The binder covers a patch of the archaeal molybdopterin-guanine dinucleotide biosynthesis protein MobA where a short, leucine-bearing helix, neighbouring strands and a protruding loop meet. The binder itself is a 79-residue helical miniprotein.

Target sequence: MQFSVIILAGGRASRFGSDKLLYEYRGKSMLEMVAEAAVKSGADETIMTVKELKEGYDRIAKRLGIKVVRDSLKEFTPLAGLCGGAEAAKSPNVIVISGDSPLVSPDFFRTMNSYLEKIYADAAVPLWPDGRVEVIHAGYRKEPLLDACGKMIKAGDYEVKRVLLYIKSVYLVPVEQVDKNSLIDVDSHDDLKNLDP

Starting binder: MDKKKRLKIIKKLIKIMKELAKENPNFEFIAALVFAQFEIFEEEFEEDPSEEVFKRLENTTFYNLAFLEYIKERVEKKQ

Predicted complex (target, then binder):
């Protein structure tokens, strides 16, 4: 079972007046919580994609042995981190998570990887009952994802959800079959405080 | 599974997605996804019919069908 984890940390910090991914609550930031869960999953490697380099990202990466990759695309889109992370990944499977999903469990990564192997799919993507897909909380086979990325960039198509239209075999995973807490994005400091038991 | 049976399953998936899209437009993207997968698989089978391509189509189509039928039943019971 060989997979790399890609943590998307290229979000817009200016919307909150500070970098929410690095804000510490009880000595840990959201990004640090996600990174620890990724490492605990038993992934072969963990990659953090960022829009710009910051001391806070480097400190987390150094402590946890995480590779940092800077977005090279001009467009501000999660596709940049998804594709850049996949290019840097060494494993045949990549499992993607947002840096603002601090409730992610190590089991989430293993579960998504197992769907890629068991179902023989190129992507395993959570689907909510209302039709929403979670393309940045999902599993991908690396080579099909890179092929999709190349085609999208060449076409000027930067909508990350549309990556699924360029992938041959997409398995839609019922959210009841994944850890739903792993799919929760946290948007504010108050939301972090409410996560405590 | 032969091409005729696969086409029947894909058409059923698209029909279910169109019905769900009447209730929630998010399913318009899901319908587009199913259609795109069908077109990609048809092109591959025309060029190189193989057990690997068939297995990927079978796995994703059958599992997606079962899940989407389950969602459709839940939506209908709410009405």
């Amino acid at each position: 079972m060989q997979f790399s984890v890609i943590i998307l940390a290229g979000g817009r910090a200016s919307r909150f007046g500070s970098d929410k991914l690095l804000y510490e609550y009880r000595g840990k930031s959201m990004l640090e919580m996600v990174a620890e869960a990724a490492v605990k999953s038993g992934a072969d490697e963990t990659i953090m994609t960022v829009k710009e380099l910051k001391e806070g990202y480097d400190r987390i990466a150094k402590r946890l042995g995480i590779k940092v990759v800077r977005d090279s695309l001009k467009e501000f889109t999660p596709l940049a981190g998804l594709c850049g992370g996949a290019e840097a990944a060494k494993s045949p499977n990549v499992i993607v998570i947002s840096g603002d999903s601090p409730l992610v469990s190590p089991d989430f990564f293993r579960t998504m990887n197992s769907y890629l192997e068991k179902i023989y799919a190129d992507a395993a993507v959570p689907l909510w009952p209302d039709g929403r897909v979670e393309v940045i909380h999902a599993g991908y086979r690396k080579e099909p994802l890179l092929d999709a990325c190349g085609k999208m960039i060449k076409a000027g198509d930067y909508e990350v959800k549309r990556v699924l239209l360029y992938i041959k075999s997409v398995y839609l995973v019922p959210v009841e079959q994944v850890d739903k807490n792993s799919l929760i994005d946290v948007d504010s400091h108050d939301d972090l405080k409410n996560l405590d038991p | 599974m032969d091409k005729k049976k696969r086409l029947k399953i894909i058409k059923k998936l698209i029909k279910i997605m169109k019905e769900l899209a009447k209730e929630n437009p998010n399913f318009e993207f899901i319908a587009a996804l199913v259609f795109a997968q069908f077109e990609i698989f048809e092109e591959e089978f025309e060029e190189d019919p193989s057990e690997e391509v068939f297995k990927r189509l079978e796995n994703t189509t059958f599992y997606n069908l079962a899940f989407l039928e389950y969602i459709k039943e839940r939506v209908e019971k709410k009405q």

All structures and binding effects described here are computed, not measured. Residues numbered 119 and above belong to the target, and lower numbers to the binder. At the start, the binder's second helix runs from the target's D130–G131 loop past L164 and L165 to K168, while its third helix lies along strand residues S169 to L172. Each variant is compared with the parent, the best design so far.

## Variant 1: I30L+F41L+Y63F

Once I30L+F41L+Y63F is adopted, the binder is predicted to bind the target much more tightly. L30 keeps the isoleucine's contact with target L127 and adds G131, while the smaller L41 leaves S169 and only grazes K168. F63 retains I119 and Y171 and adds A121 and V170, largely nonpolar surroundings that may suit a ring without a hydroxyl. Better packing may outweigh the loss of binder N64's hydrogen bonds to the target backbone, though no single change can be credited. This variant becomes the parent.

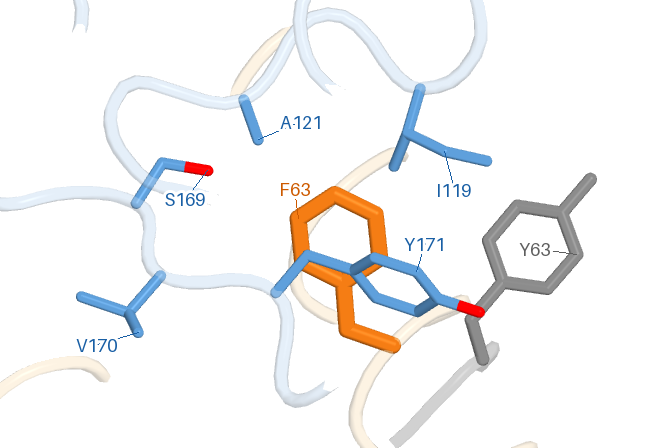
Y63F near target I119, A121, V170 and Y171, with the old side chain gray, the new one orange and target residues blue. The close-ups each come from a single predicted structure, whose polar contacts are dashed; the text follows the consensus of the predictions, so the two can differ.

## Variant 2: F29H+R74A

Here F29H+R74A sharply lowers predicted binding. F29 rests against target L164, L165 and K161, whereas the smaller, more polar histidine finds no lasting contact. Alanine at 74 gives up both the packing on P129 and the salt bridge to E176. Either loss could matter, and the parent stays.

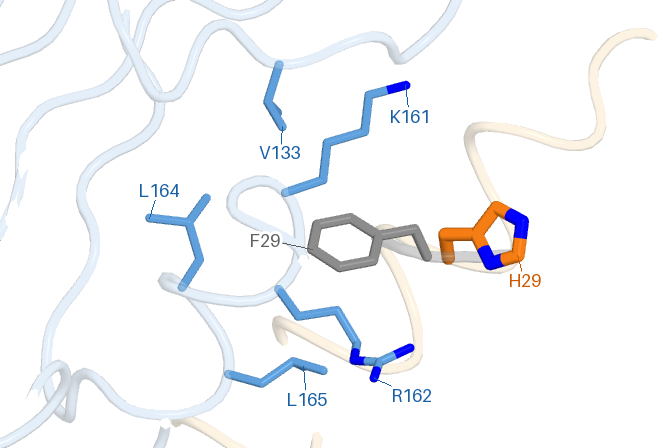
F29H beside target K161, L164 and L165.

## Variant 3: F27L+L30M

The predicted binding call for F27L+L30M is a large loss. The F27 ring lies on target D130 and G131, but leucine does not hold on there. M30 keeps L127 and trades G131 for L172. Both changes withdraw from the loop, where a glycine leaves backbone exposed and a flat ring probably fits better.

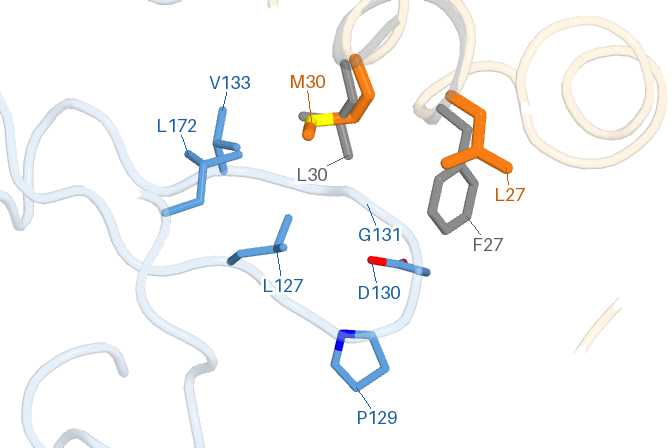
F27L and L30M near target L127, D130, G131 and L172.

## Variant 4: N24Y+N26L+N59I

With N24Y+N26L+N59I, the binder is expected to bind far more loosely, and it cannot be placed reliably on the target. In the parent, N24 and N26 both hydrogen-bond to the backbone of target D130, while N59 only brushes I119 and Y120. Leucine's side chain cannot form such a bond and tyrosine has a very different reach, so the loop may lose its anchors.

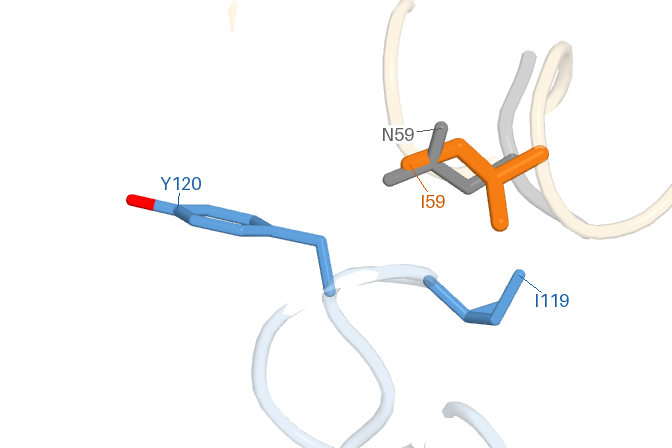
N59I laid onto the parent's pose, beside target I119 and Y120.

## Variant 5: N26S+F27Y+R56K

Here N26S+F27Y+R56K greatly reduces computed binding, again leaving the pose uncertain. Serine is shorter than the asparagine that reaches target D130, tyrosine adds a hydroxyl to the ring on the loop, and lysine alters the partner in the salt bridge with D122. Without dependable new contacts, the cause remains open.

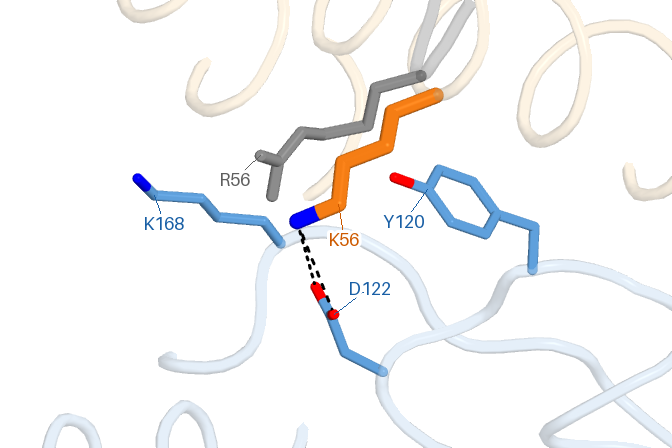
R56K with target Y120, D122 and K168.

## Variant 6: F29Y+E44Y

For F29Y+E44Y, the prediction is a heavy loss, with no trustworthy binding arrangement. Y29 brings a hydroxyl to a ring that packs against the target's leucine pair, and Y44 removes the charge that pairs with K168. Either could plausibly unsettle the binder's second helix.

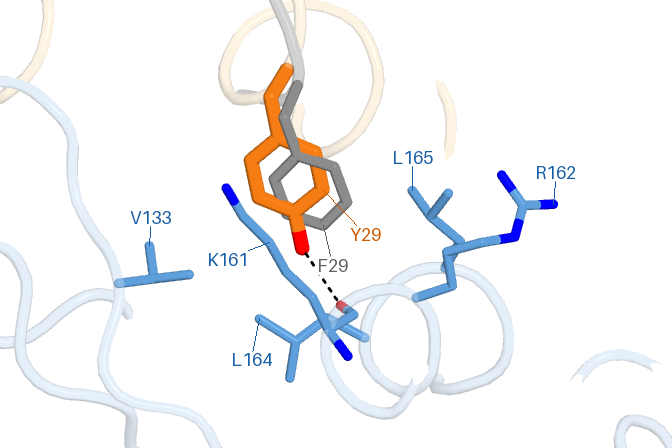
F29Y near target K161, L164 and L165.

## Variant 7: N24R+F29Y

Once N24R+F29Y is introduced, the modelled binder holds the target much more loosely. Y29 still packs on target L164 and L165, and now hydrogen-bonds to the backbone of K161. R24 loses the asparagine's bond to D130 and gains nothing steady. The lost anchor may be responsible, but both variants containing Y29 fall, so the tyrosine is also suspect.

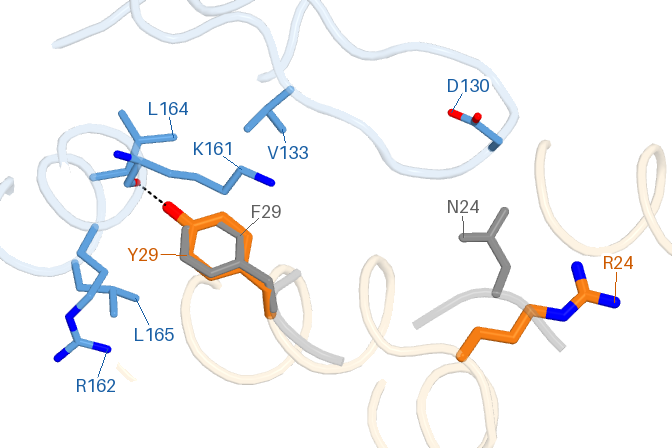
N24R and F29Y with target D130, K161, L164 and L165.

## Variant 8: I40M+K78N

Here I40M+K78N raises predicted binding. I40 touches only target K168, whereas the longer, flexible methionine also reaches Y166 and I167. Position 78 has no steady target contact before or after, so the wider packing of M40 is the likelier explanation, although it is not tested alone. Both changes pass into the new parent.

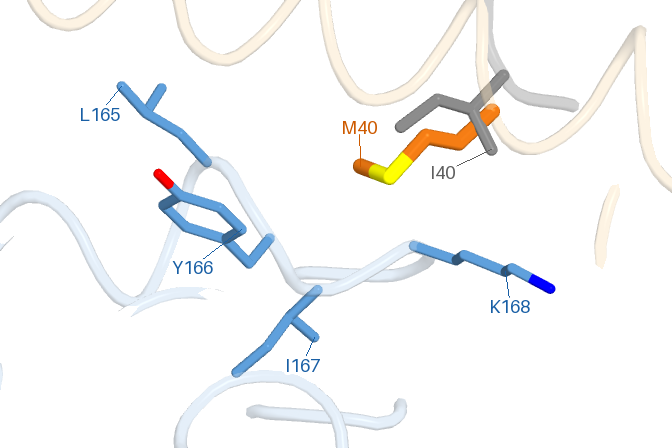
I40M beside target Y166, I167 and K168.

## Variant 9: Q37Y+K55M

The computed binding call for Q37Y+K55M is a large loss. Q37 packs along target K168 to V170 and hydrogen-bonds to the backbone of V170. Tyrosine keeps some packing but loses that bond, and M55 lets go of Y120. The edge of this strand probably needs a well-placed polar partner more than extra bulk.

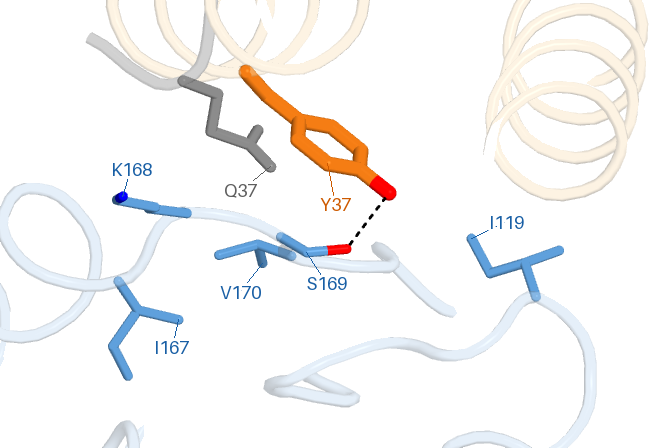
Q37Y against target K168, S169 and V170.

## Variant 10: F27R+Q37M

With F27R+Q37M in place, the binder is predicted to bind much more weakly. Methionine resembles glutamine in length and still touches target S169 and V170, but it cannot supply the backbone hydrogen bond. R27 loses the ring's packing on D130 and G131, despite carrying a charge opposite to the aspartate's. The result is consistent with a need for the amide, the ring or both.

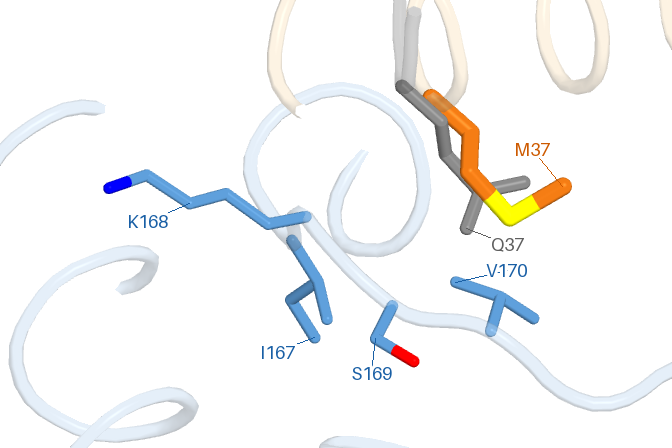
Q37M next to target S169 and V170.

## Variant 11: F29L+L33R

Here F29L+L33R steeply lowers modelled binding. L29 keeps target K161 and L165 but loses L164. L33 sits among L164, L165, V170 and L172, and arginine retains only L164 and V170 while hydrogen-bonding to the backbone of I167 and K168. Those bonds apparently cannot make up for thinner hydrophobic packing.

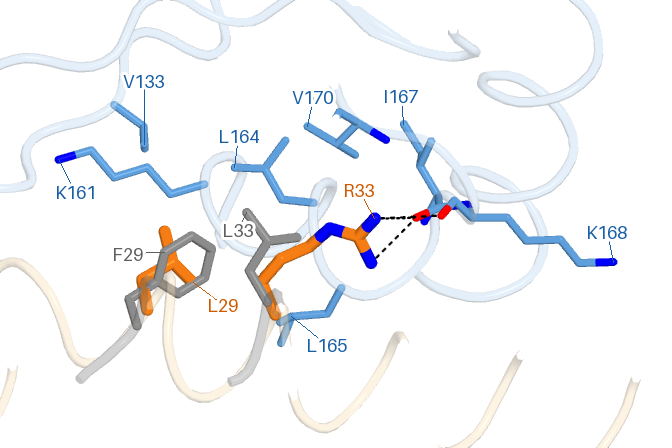
F29L and L33R among target K161, L164, L165, I167, K168 and V170.

## Variant 12: F29W+L41R

The forecast for F29W+L41R is a major loss of binding, and no reliable pose emerges. Tryptophan may be too large for the place F29 occupies on the target helix. Arginine puts a positive charge where L41 touches target K168, which could repel it. Neither explanation can be checked against new contacts.

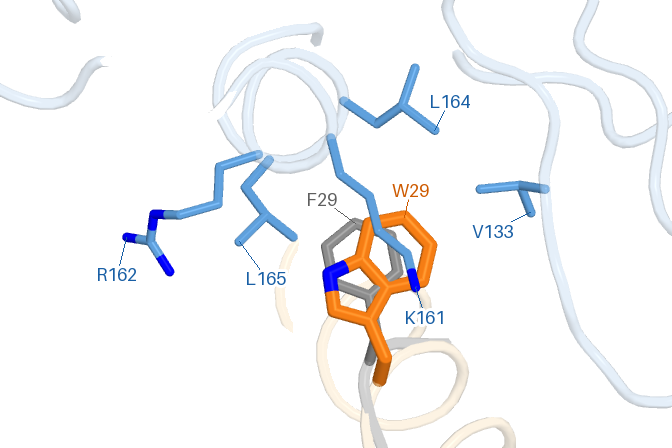
F29W near target K161, L164 and L165.

## Variant 13: F27Y+R74Y

Once F27Y+R74Y is adopted, the binder is expected to bind more tightly. Y27 preserves the ring's packing on target D130 and G131 and adds a hydrogen bond to the backbone of P129. Y74 gives up the salt bridge to E176 but packs on both P129 and D130, so that bridge appears dispensable when a ring covers the loop. F27Y also occurs in the much weaker variant 5, so its value may depend on the accompanying changes. This pair joins the parent.

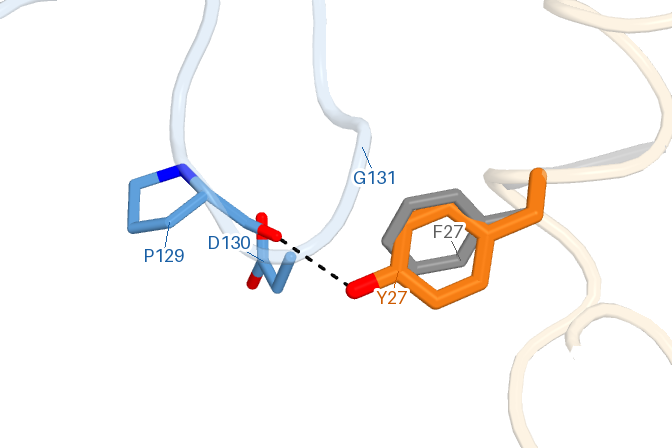
F27Y at target P129, D130 and G131.

## Variant 14: L33R+R56K

Here L33R+R56K cuts predicted binding severely. R33 keeps target L164 and L165 but loses the strand residues V170 and L172. K56 merely brushes D122, where arginine forms a salt bridge. Lysine's shorter reach may explain this, showing how a contact can fade even when charge is conserved.

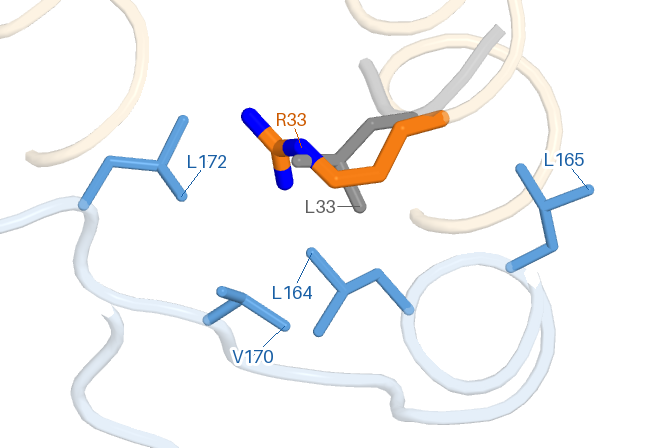
L33R among target L164, L165, V170 and L172.

## Variant 15: L33R+V75L

The modelled binding call for L33R+V75L is a large loss. R33 again leaves target V170 and L172, while position 75 makes no lasting contact as either valine or leucine. This points most directly to the arginine, probably because its charged tip is a poor fit between the target's nonpolar helix and strand surfaces.

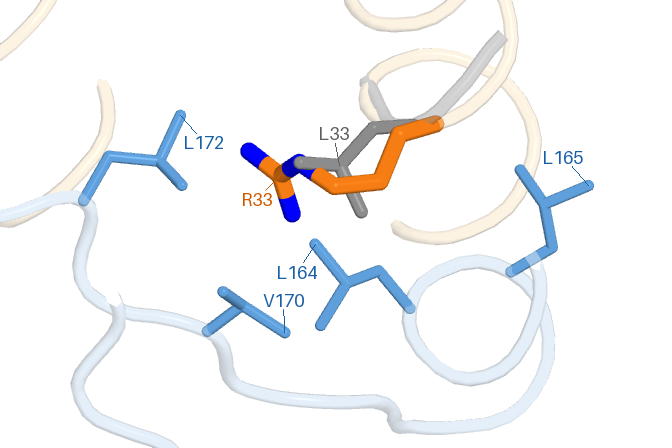
L33R with target L164, L165, V170 and L172.

## Variant 16: L33R+N59D+A66G

With L33R+N59D+A66G, the binder is computed to bind far more loosely. R33 retains only target L164, and D59 loses the asparagine's light touch on I119 and Y120. Position 66 stays clear of the target, although glycine may destabilize the binder's helix. Elsewhere, N24's hydrogen bond to D130 and R56's salt bridge to D122 disappear. The parent is unchanged.

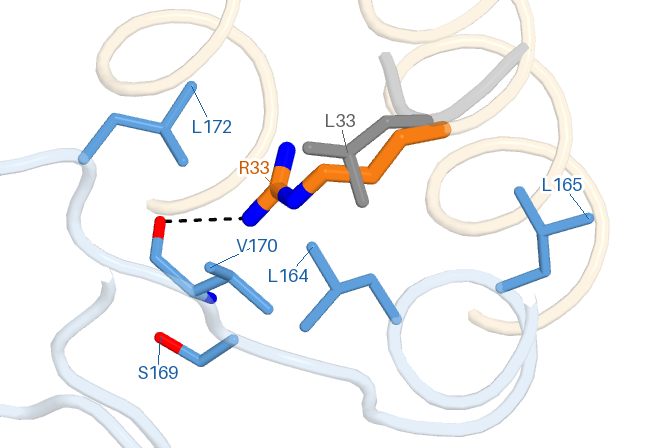
L33R near target L164, L165, S169, V170 and L172.

## What the target asks of a binder

The best design is variant 13, which carries F27Y+I30L+I40M+F41L+Y63F+R74Y+K78N. It has a confidently modelled interface and is predicted to bind far better than the starting binder.

Final binder: MDKKKRLKIIKKLIKIMKELAKENPNYEFLAALVFAQFEMLEEEFEEDPSEEVFKRLENTTFFNLAFLEYIKEYVEKNQ

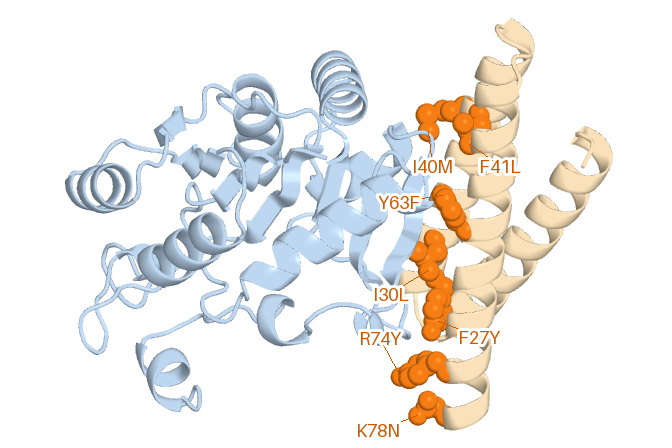
The final complex, with the target pale blue, the binder pale orange and side chains that differ from the start shown as orange spheres.

Because every variant combines changes, the preferences at individual positions are inferences. The predictions favor a hydrophobic center, with binder F29 on target L164 and L165, and L33 spanning those leucines, V170 and L172. Around it, they favor L30 on L127, a flexible methionine at 40 along Y166 to K168, and phenylalanine at 63 against I119, A121 and Y171.

At the target's P129–G131 loop, the favored design places tyrosine rings at 27 and 74 and asparagines at 24 and 26, which hydrogen-bond to the D130 backbone. It also keeps Q37 bonded to the V170 backbone, E44 paired with K168 and R56 paired with D122.

The predictions argue most consistently against arginine at 33 and against replacing F29, whether with histidine, tyrosine, leucine or tryptophan. They also discourage nonaromatic residues at 27, removal of the amides at 24, 26 and 37, and lysine in place of R56.